The binder covers a patch of β-strands on a ubiquitin-like domain-containing protein from Helotiales, along with neighbouring loops and a helix near the target's C-terminus. The surface mixes hydrophobic, polar and charged side chains.

Target sequence: MWKPQDIQSTALTLRFKHGKHTILLFAESSTPFSTIKTNLLDTLRERYPDGFPVGKDQTVTEIPTDITELALAEPTDQYDLSKGWTELDIGGHITETPASMRLKDGAQVAFAFKWDDDAMPEFYVESPDLSELYGDEA

The starting binder, a 118-residue nanobody: EVQLVESGGGLVQPGRSLTLSCAASGFTVRYYRMGWYRQAPGKQRELVAAIVSSLTAYADSVKGRFTISRDNAKNSIYLQMNSLRPEDTALYYCAAMDLSGEPVKEYWGQGTQVTVSS

A model of the two together, with the target as the first chain:
């Protein structure tokens, strides 16, 4: 007999957020973030071949080729996104996974491009564009 | 009231095909992450295939053999299962995940049995 808490999923749905954009990816809980970042960059390049609109100014920016130039963050408070985002520990080795970071199915993860080692990533997130999120078959 | 109703299961020989259907009511499948899960006796439930927006994902064990699809007009999802193997024998569940908030909400059907045997 099944119940939601009895499930062991082989894939998680992760909601990667920047601005009004949400990029959905499936990943296993044991998949290293190096692989997840690679997949996110590949998806961004496929969907935004002319670059991705970054920040409040929506500046179309070339998508990085190196995963070290992609920073990720989780909500500081998952029930109140106005409290901002806490960068996931990307200073560690590539072995961190959704499981080791305690991310659950449906987790929201902000992303930002990090071009300068001294600059703080800007995790800019606003209310999602519902047509983009749900694939409003435009 | 949210409801998911699976159908199309049965007993089939190895190498044959089945199509599972899941009719949804109480919500619009277009706006949910929909999925097929399966549970064999004595095993944990595992994701088989998922669809959200234009994206699909499959368990490695079914890639190239199974296809998930969505028909928004019928508010339904389907699982086309080709080249069935005995290890595909399981109770197959339709599931929906509301990704609009926190915590995310999940809904489940009662399941339809698929048995692959000589």
């Amino acid at each position: 007999m099944w119940k939601p808490q009895d499930i062991q999923s082989t894939a998680l749905t992760l909601r990667f957020k920047h601005g009004k954009h949400t990029i959905l990816l499936f990943a296993e809980s044991s998949t290293p973030f190096s692989t997840i970042k690679t997949n996110l960059l590949d998806t961004l390049r496929e969907r935004y071949p002319d670059g991705f609109p970054v920040g409040k100014d929506q500046t179309v920016t070339e998508i990085p080729t190196d995963i070290t130039e992609l920073a990720l963050a989780e909500p500081t408070d998952q029930y109140d996104l106005s409290k901002g985002w806490t960068e996931l520990d990307i200073g560690g080795h590539i072995t961190e996974t959704p499981a080791s970071m305690r991310l659950k199915d449906g987790a929201q993860v902000a992303f930002a491009f990090k071009w300068d080692d001294d600059a703080m990533p800007e995790f800019y997130v606003e209310s999602p564009d519902l047509s983009e999120l749900y694939g409003d078959e435009a | 009231e949210v409801q998911l109703v699976e159908s199309g299961g049965g007993l089939v020989q190895p190498g044959r095909s089945l199509t599972l259907s899941c009719a949804a009511s109480g919500f619009t499948v277009r706006y949910y992450r929909m999925g097929w899960y399966r549970q064999a006796p004595g095993k944990q439930r595992e994701l088989v295939a998922a669809i959200v927006s234009s994206l699909t994902a499959y368990a490695d064990s079914v890639k190239g053999r199974f296809t998930i699809s969505r028909d928004n007009a019928k508010n339904s999802i389907y699982l086309q299962m080709n080249s069935l193997r005995p290890e595909d024998t399981a109770l197959y569940y339709c599931a929906a995940m509301d990704l609009s908030g926190e915590p995310v909400k999940e809904y489940w059907g009662q399941g339809t049995q698929v048995t692959v045997s000589s």

Numbering runs sequentially along each chain and follows no antibody scheme. All structures and binding effects here are computed, not measured. Each candidate makes two substitutions in the running best, initially the starting binder, and is compared with it.

## Candidate 1: positions 52 and 101

With Val52→Phe + Gly101→Met, predicted affinity is much lower. Binder Val52, in CDR2, rests against target Leu24 and Phe26, while Gly101 in CDR3 only grazes target Arg15. Larger side chains may crowd these spots, but the variant cannot be placed reliably. Neither substitution is kept.

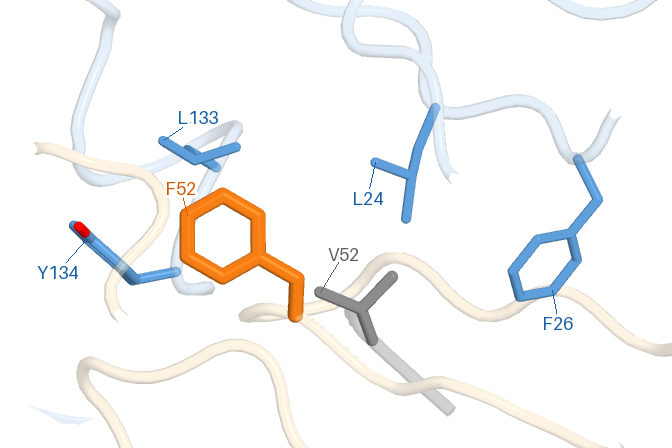
Val52→Phe, with the old side chain gray, the new one orange, and target Leu24, Phe26, Leu133 and Tyr134 blue. Each close-up shows one of several predicted models, with close polar atoms joined by dashes; the description keeps to bonds found in a majority of the models.

## Candidate 2: positions 33 and 100

Arg33→Thr + Ser100→Thr is predicted to be very damaging and is dropped. In CDR1, Arg33 hydrogen-bonds to the target's Thr13, leans on its Phe26 and forms a salt bridge with its Asp105. CDR3's Ser100 merely brushes target Arg15 and Tyr134. No dependable complex emerges, plausibly because threonine lacks arginine's reach and charge.

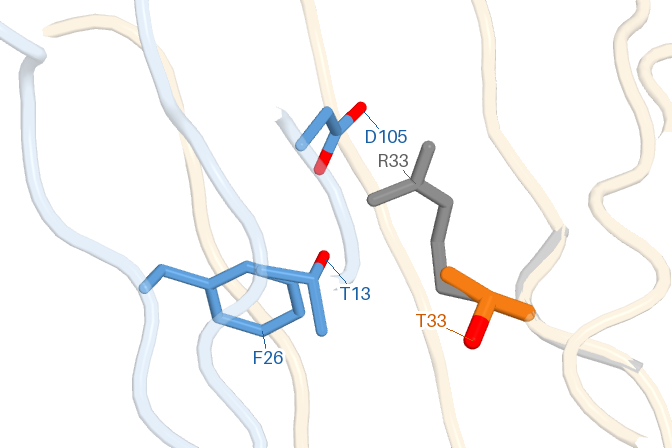
Arg33→Thr overlaid on the earlier pose, with target Thr13, Phe26 and Asp105.

## Candidate 3: positions 30 and 102

Arg30→Ser + Glu102→Lys is far inferior by the score and is set aside. It removes two salt bridges, from CDR1's Arg30 to target Asp136 and from CDR3's Glu102 to target Arg15. Lysine could also repel that target arginine, although the new binding geometry is uncertain.

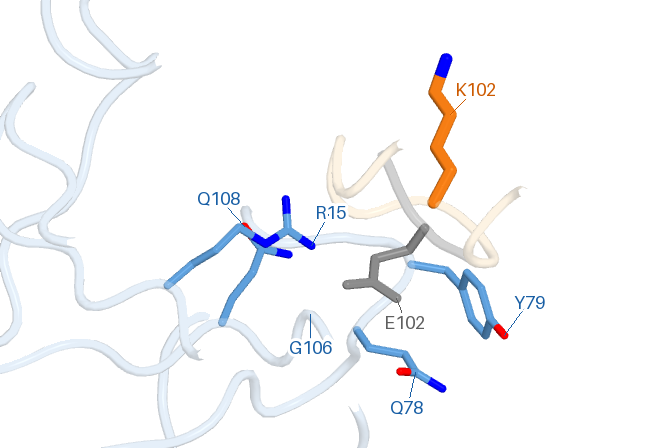
Glu102→Lys overlaid on the earlier pose, with target Arg15, Tyr79 and Gln108.

## Candidate 4: positions 33 and 53

The predicted effect of Arg33→Glu + Ser53→Thr is strongly negative, so the starting binder stays. CDR2's Ser53 makes only glancing contact with target Leu133 and Tyr134. The new contacts are unresolved, but the charge reversal is a likely culprit, since glutamate would face the acidic target Asp105 that binder Arg33 pairs with.

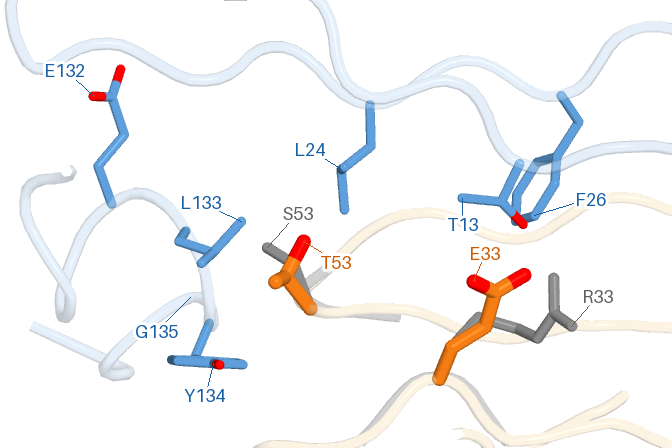
Arg33→Glu + Ser53→Thr overlaid on the earlier pose, with target Thr13, Phe26, Leu133 and Tyr134.

## Candidate 5: positions 31 and 57

With Tyr31→Thr + Ala57→Ile, the modelled interface improves, and this becomes the running best. Both positions keep their partners: residue 31 in CDR1 lies against target Tyr134, and residue 57 in CDR2 against target Phe26. Isoleucine may cover that hydrophobic ring more fully than alanine, and threonine may fit more easily beside the target's tyrosine. Either substitution, or both, could be responsible.

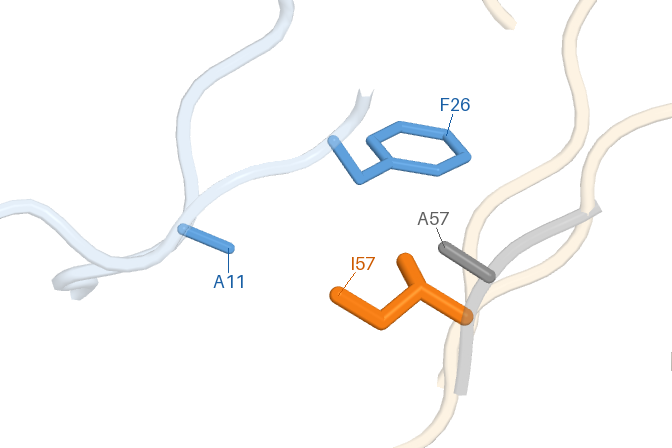
Ala57→Ile with target Ala11 and Phe26.

## Candidate 6: positions 33 and 52

Arg33→Val + Val52→Leu gives much lower predicted affinity and is discarded. Valine cannot reproduce arginine's polar links to target Thr13 and Asp105. Leucine remains hydrophobic, but its different branching may fit target Leu24 and Phe26 less well. Without a trustworthy model of the complex, both explanations are tentative.

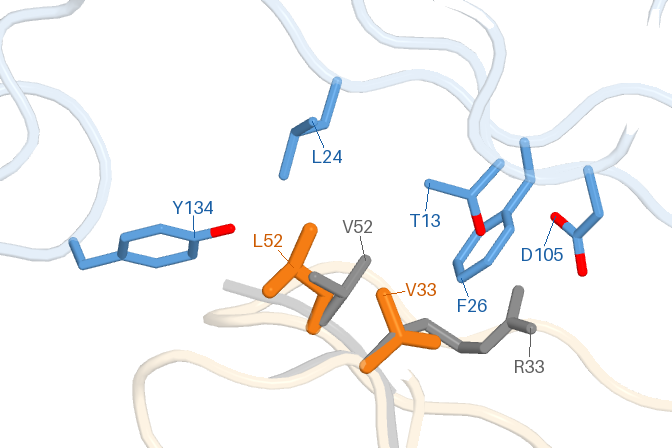
Arg33→Val + Val52→Leu overlaid on the earlier pose, with target Thr13, Leu24, Phe26 and Asp105.

## Candidate 7: positions 97 and 99

Met97→Glu + Leu99→Phe is predicted to be severely damaging and is not kept. In CDR3, Met97 touches target Asp105, while Leu99 lies along target Arg15 and hydrogen-bonds to it through the binder's backbone. The variant has no reliable placement. Glutamate might repel the aspartate, and a rigid ring might disturb the backbone bond.

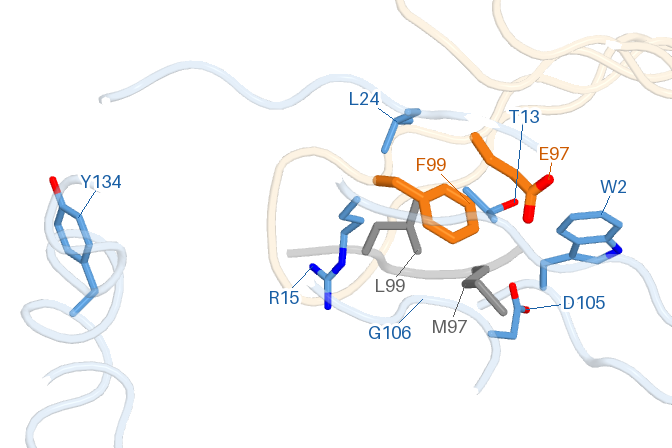
Met97→Glu + Leu99→Phe with target Arg15, Leu24 and Asp105.

## Candidate 8: positions 52 and 56

By the score, Val52→Ala + Thr56→Leu is far inferior, leaving the running best unchanged. Alanine would offer target Leu24 and Phe26 less hydrophobic surface than valine does. CDR2's Thr56 only skims target Phe26, and the model is too uncertain to show where leucine goes.

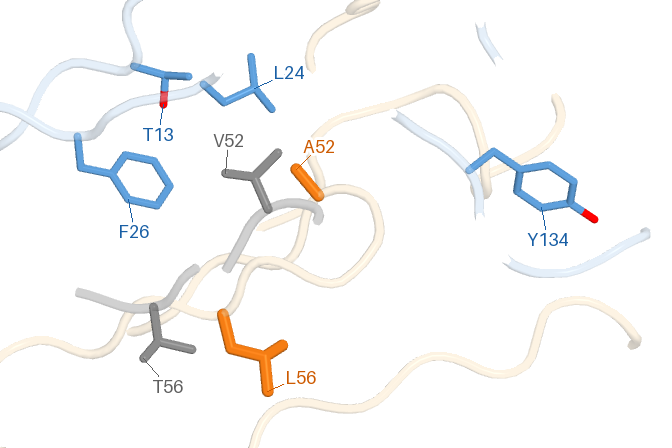
Val52→Ala + Thr56→Leu with target Leu24 and Phe26.

## Candidate 9: positions 31 and 103

Thr31→Trp + Pro103→Leu has a large negative predicted effect and is dropped. Binder Thr31 sits against target Tyr134, and CDR3's Pro103 against target Tyr79. No clear binding mode remains. Tryptophan may be too broad for its spot, and removing proline may loosen the loop.

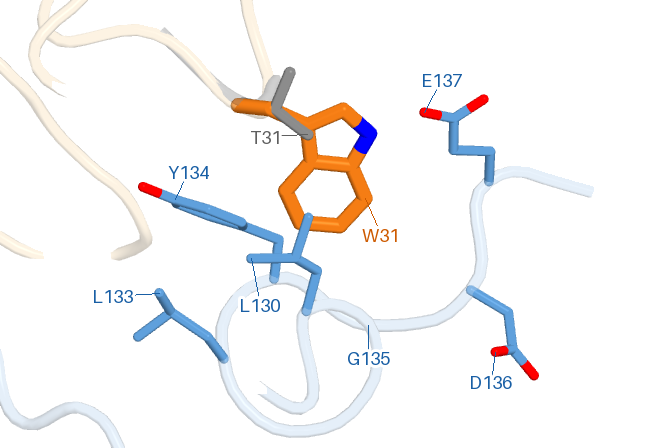
Thr31→Trp overlaid on the earlier pose, with target Leu130, Leu133 and Tyr134.

## Candidate 10: positions 33 and 104

For Arg33→Gly + Val104→Leu, predicted affinity is far lower, and the running best stands. CDR3's Val104 lightly touches target Arg15, Asp105 and Gly106. Glycine deletes the side chain that links binder position 33 to target Thr13 and Asp105. That seems the likelier cause, though the variant's contacts cannot be established.

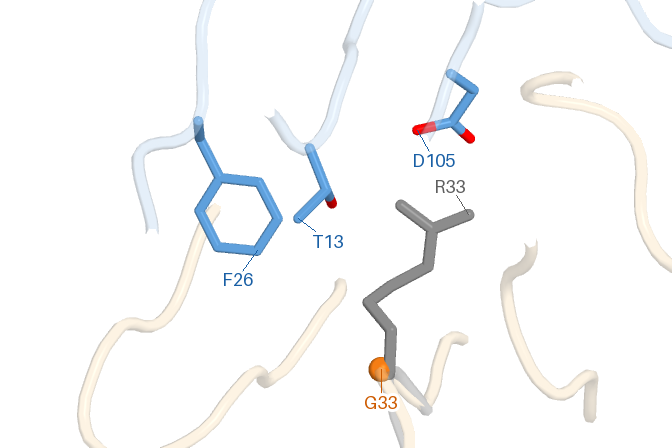
Arg33→Gly overlaid on the earlier pose, with target Thr13, Phe26 and Asp105.

## Candidate 11: positions 30 and 97

Under Arg30→His + Met97→Tyr, the modelled interface deteriorates sharply, so neither is retained. In the running best, Arg30 now hydrogen-bonds to the backbone of target Tyr134 and Gly135 and rests on target Glu137. Histidine may not reach as far, and tyrosine may fit beside target Asp105 less easily than flexible methionine. No credible arrangement is available to check either idea.

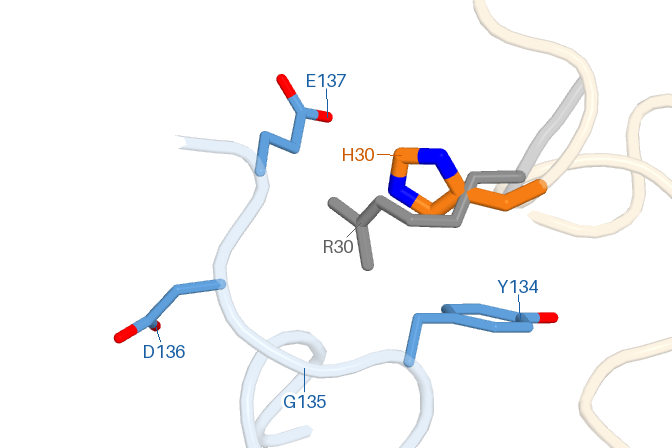
Arg30→His overlaid on the earlier pose, with target Tyr134 through Glu137.

## Candidate 12: positions 30 and 99

Arg30→Tyr + Leu99→Val is greatly inferior by the score and is set aside. Tyrosine may miss arginine's hydrogen bonds to the target's tail. Valine, shorter than leucine and branched nearer the backbone, may sit poorly against target Arg15. Where this variant would dock is unclear.

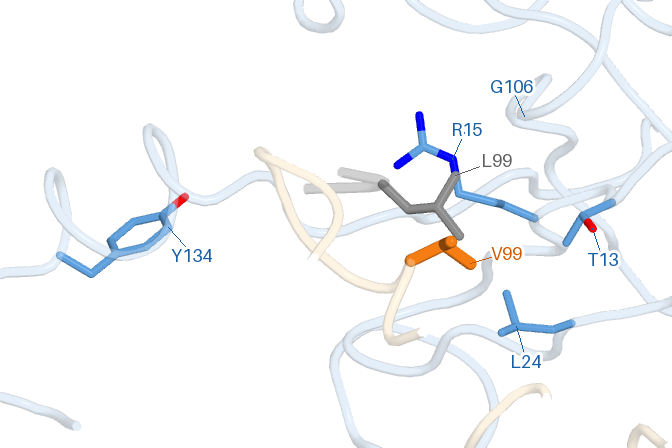
Leu99→Val with target Thr13, Arg15 and Leu24.

## Candidate 13: positions 30 and 103

The pair Arg30→Ser + Pro103→Tyr is predicted to be highly damaging and is discarded. Serine is probably too short to hold the backbone of target Tyr134 and Gly135, while tyrosine may reshape CDR3 where proline meets target Tyr79. The complex is too uncertain to separate these effects.

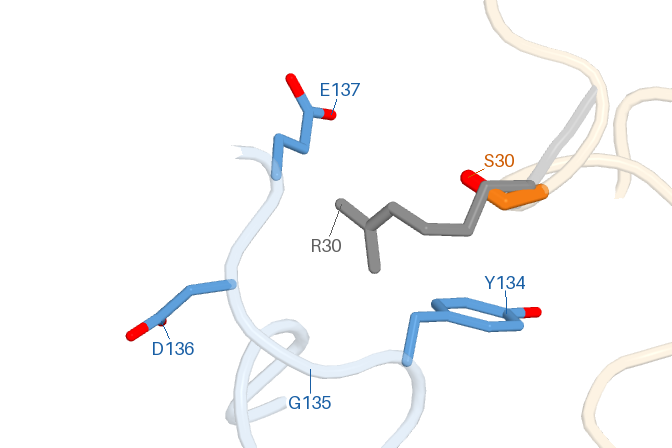
Arg30→Ser overlaid on the earlier pose, with target Tyr134 through Glu137.

## Candidate 14: positions 31 and 53

With Thr31→Trp + Ser53→Trp, predicted affinity is much lower, and neither carries forward. In the running best, both positions contact target Tyr134, and Ser53 hydrogen-bonds to the backbone of target Leu133. Afterwards, binder Trp31 only grazes target Leu133, while binder Trp53 lies on target Leu24 and Leu133. The new hydrophobic contacts apparently do not make up for those lost.

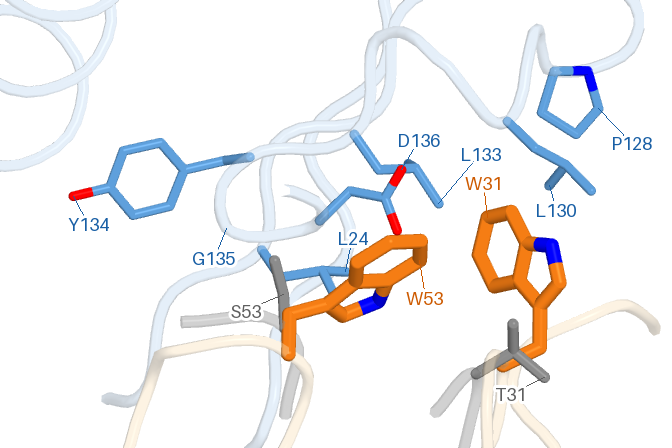
Thr31→Trp + Ser53→Trp with target Leu24, Leu133 and Tyr134.

## Candidate 15: positions 53 and 102

Ser53→Ala + Glu102→Pro is predicted to be advantageous and becomes the running best. Binder Ala53 loses the hydrogen bond to target Leu133 but stays against target Tyr134. Binder Pro102 gives up a salt bridge to target Arg15 and a hydrogen bond to target Gln108, settling against target Gln78.

Elsewhere, binder Leu55 gains contact with target Leu25, binder Ala50 leaves target Phe26, and binder Glu106 no longer sits near the like-charged target Asp105. Reduced repulsion or a stiffer CDR3 may outweigh the lost polar bonds, but neither substitution can be credited alone.

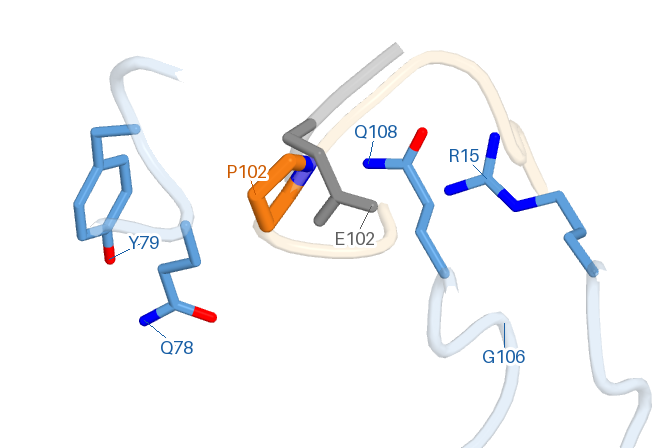
Glu102→Pro with target Arg15, Gln78, Tyr79 and Gln108.

## What this target wants

The best design overall carries Tyr31→Thr + Ser53→Ala + Ala57→Ile + Glu102→Pro. Its predicted affinity is much higher than the starting binder's, and its interface is modelled with moderate confidence.

Its sequence: EVQLVESGGGLVQPGRSLTLSCAASGFTVRTYRMGWYRQAPGKQRELVAAIVASLTIYADSVKGRFTISRDNAKNSIYLQMNSLRPEDTALYYCAAMDLSGPPVKEYWGQGTQVTVSS

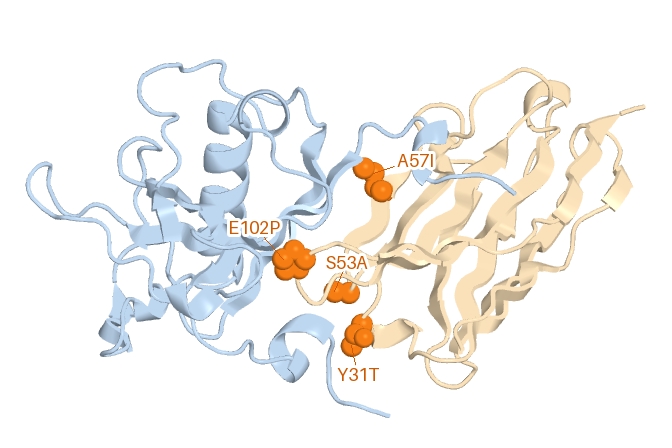
The final complex, with the target pale blue, the binder pale orange and side chains that differ from the start as orange spheres.

The predictions favor arginine at binder position 33, reaching target Thr13 and Asp105; every candidate that replaces it fares far worse. Beside it, they favor aliphatic side chains over the target's Leu24 and Phe26 patch, supplied by binder Val52, Leu55 and Ile57. Candidates with larger or smaller residues at 52 all lose ground.

Around target Tyr134, the favored binder has a long, hydrogen-bonding Arg30 and compact residues at 31 and 53. In CDR3 it keeps Met97 against target Asp105 and Leu99's backbone bond to target Arg15, with prolines at 102 and 103. A salt bridge from 102 appears dispensable. Binder framework residues Tyr37, Gln44, Arg45 and Trp108 cover target Ile7 and Gln8, though none is varied here.

Because substitutions come in pairs, these single-position preferences are inferences. With that caveat, the predictions argue against acidic binder residues near target Asp105, lysine at 102 near target Arg15, and tryptophan at binder positions 31 and 53.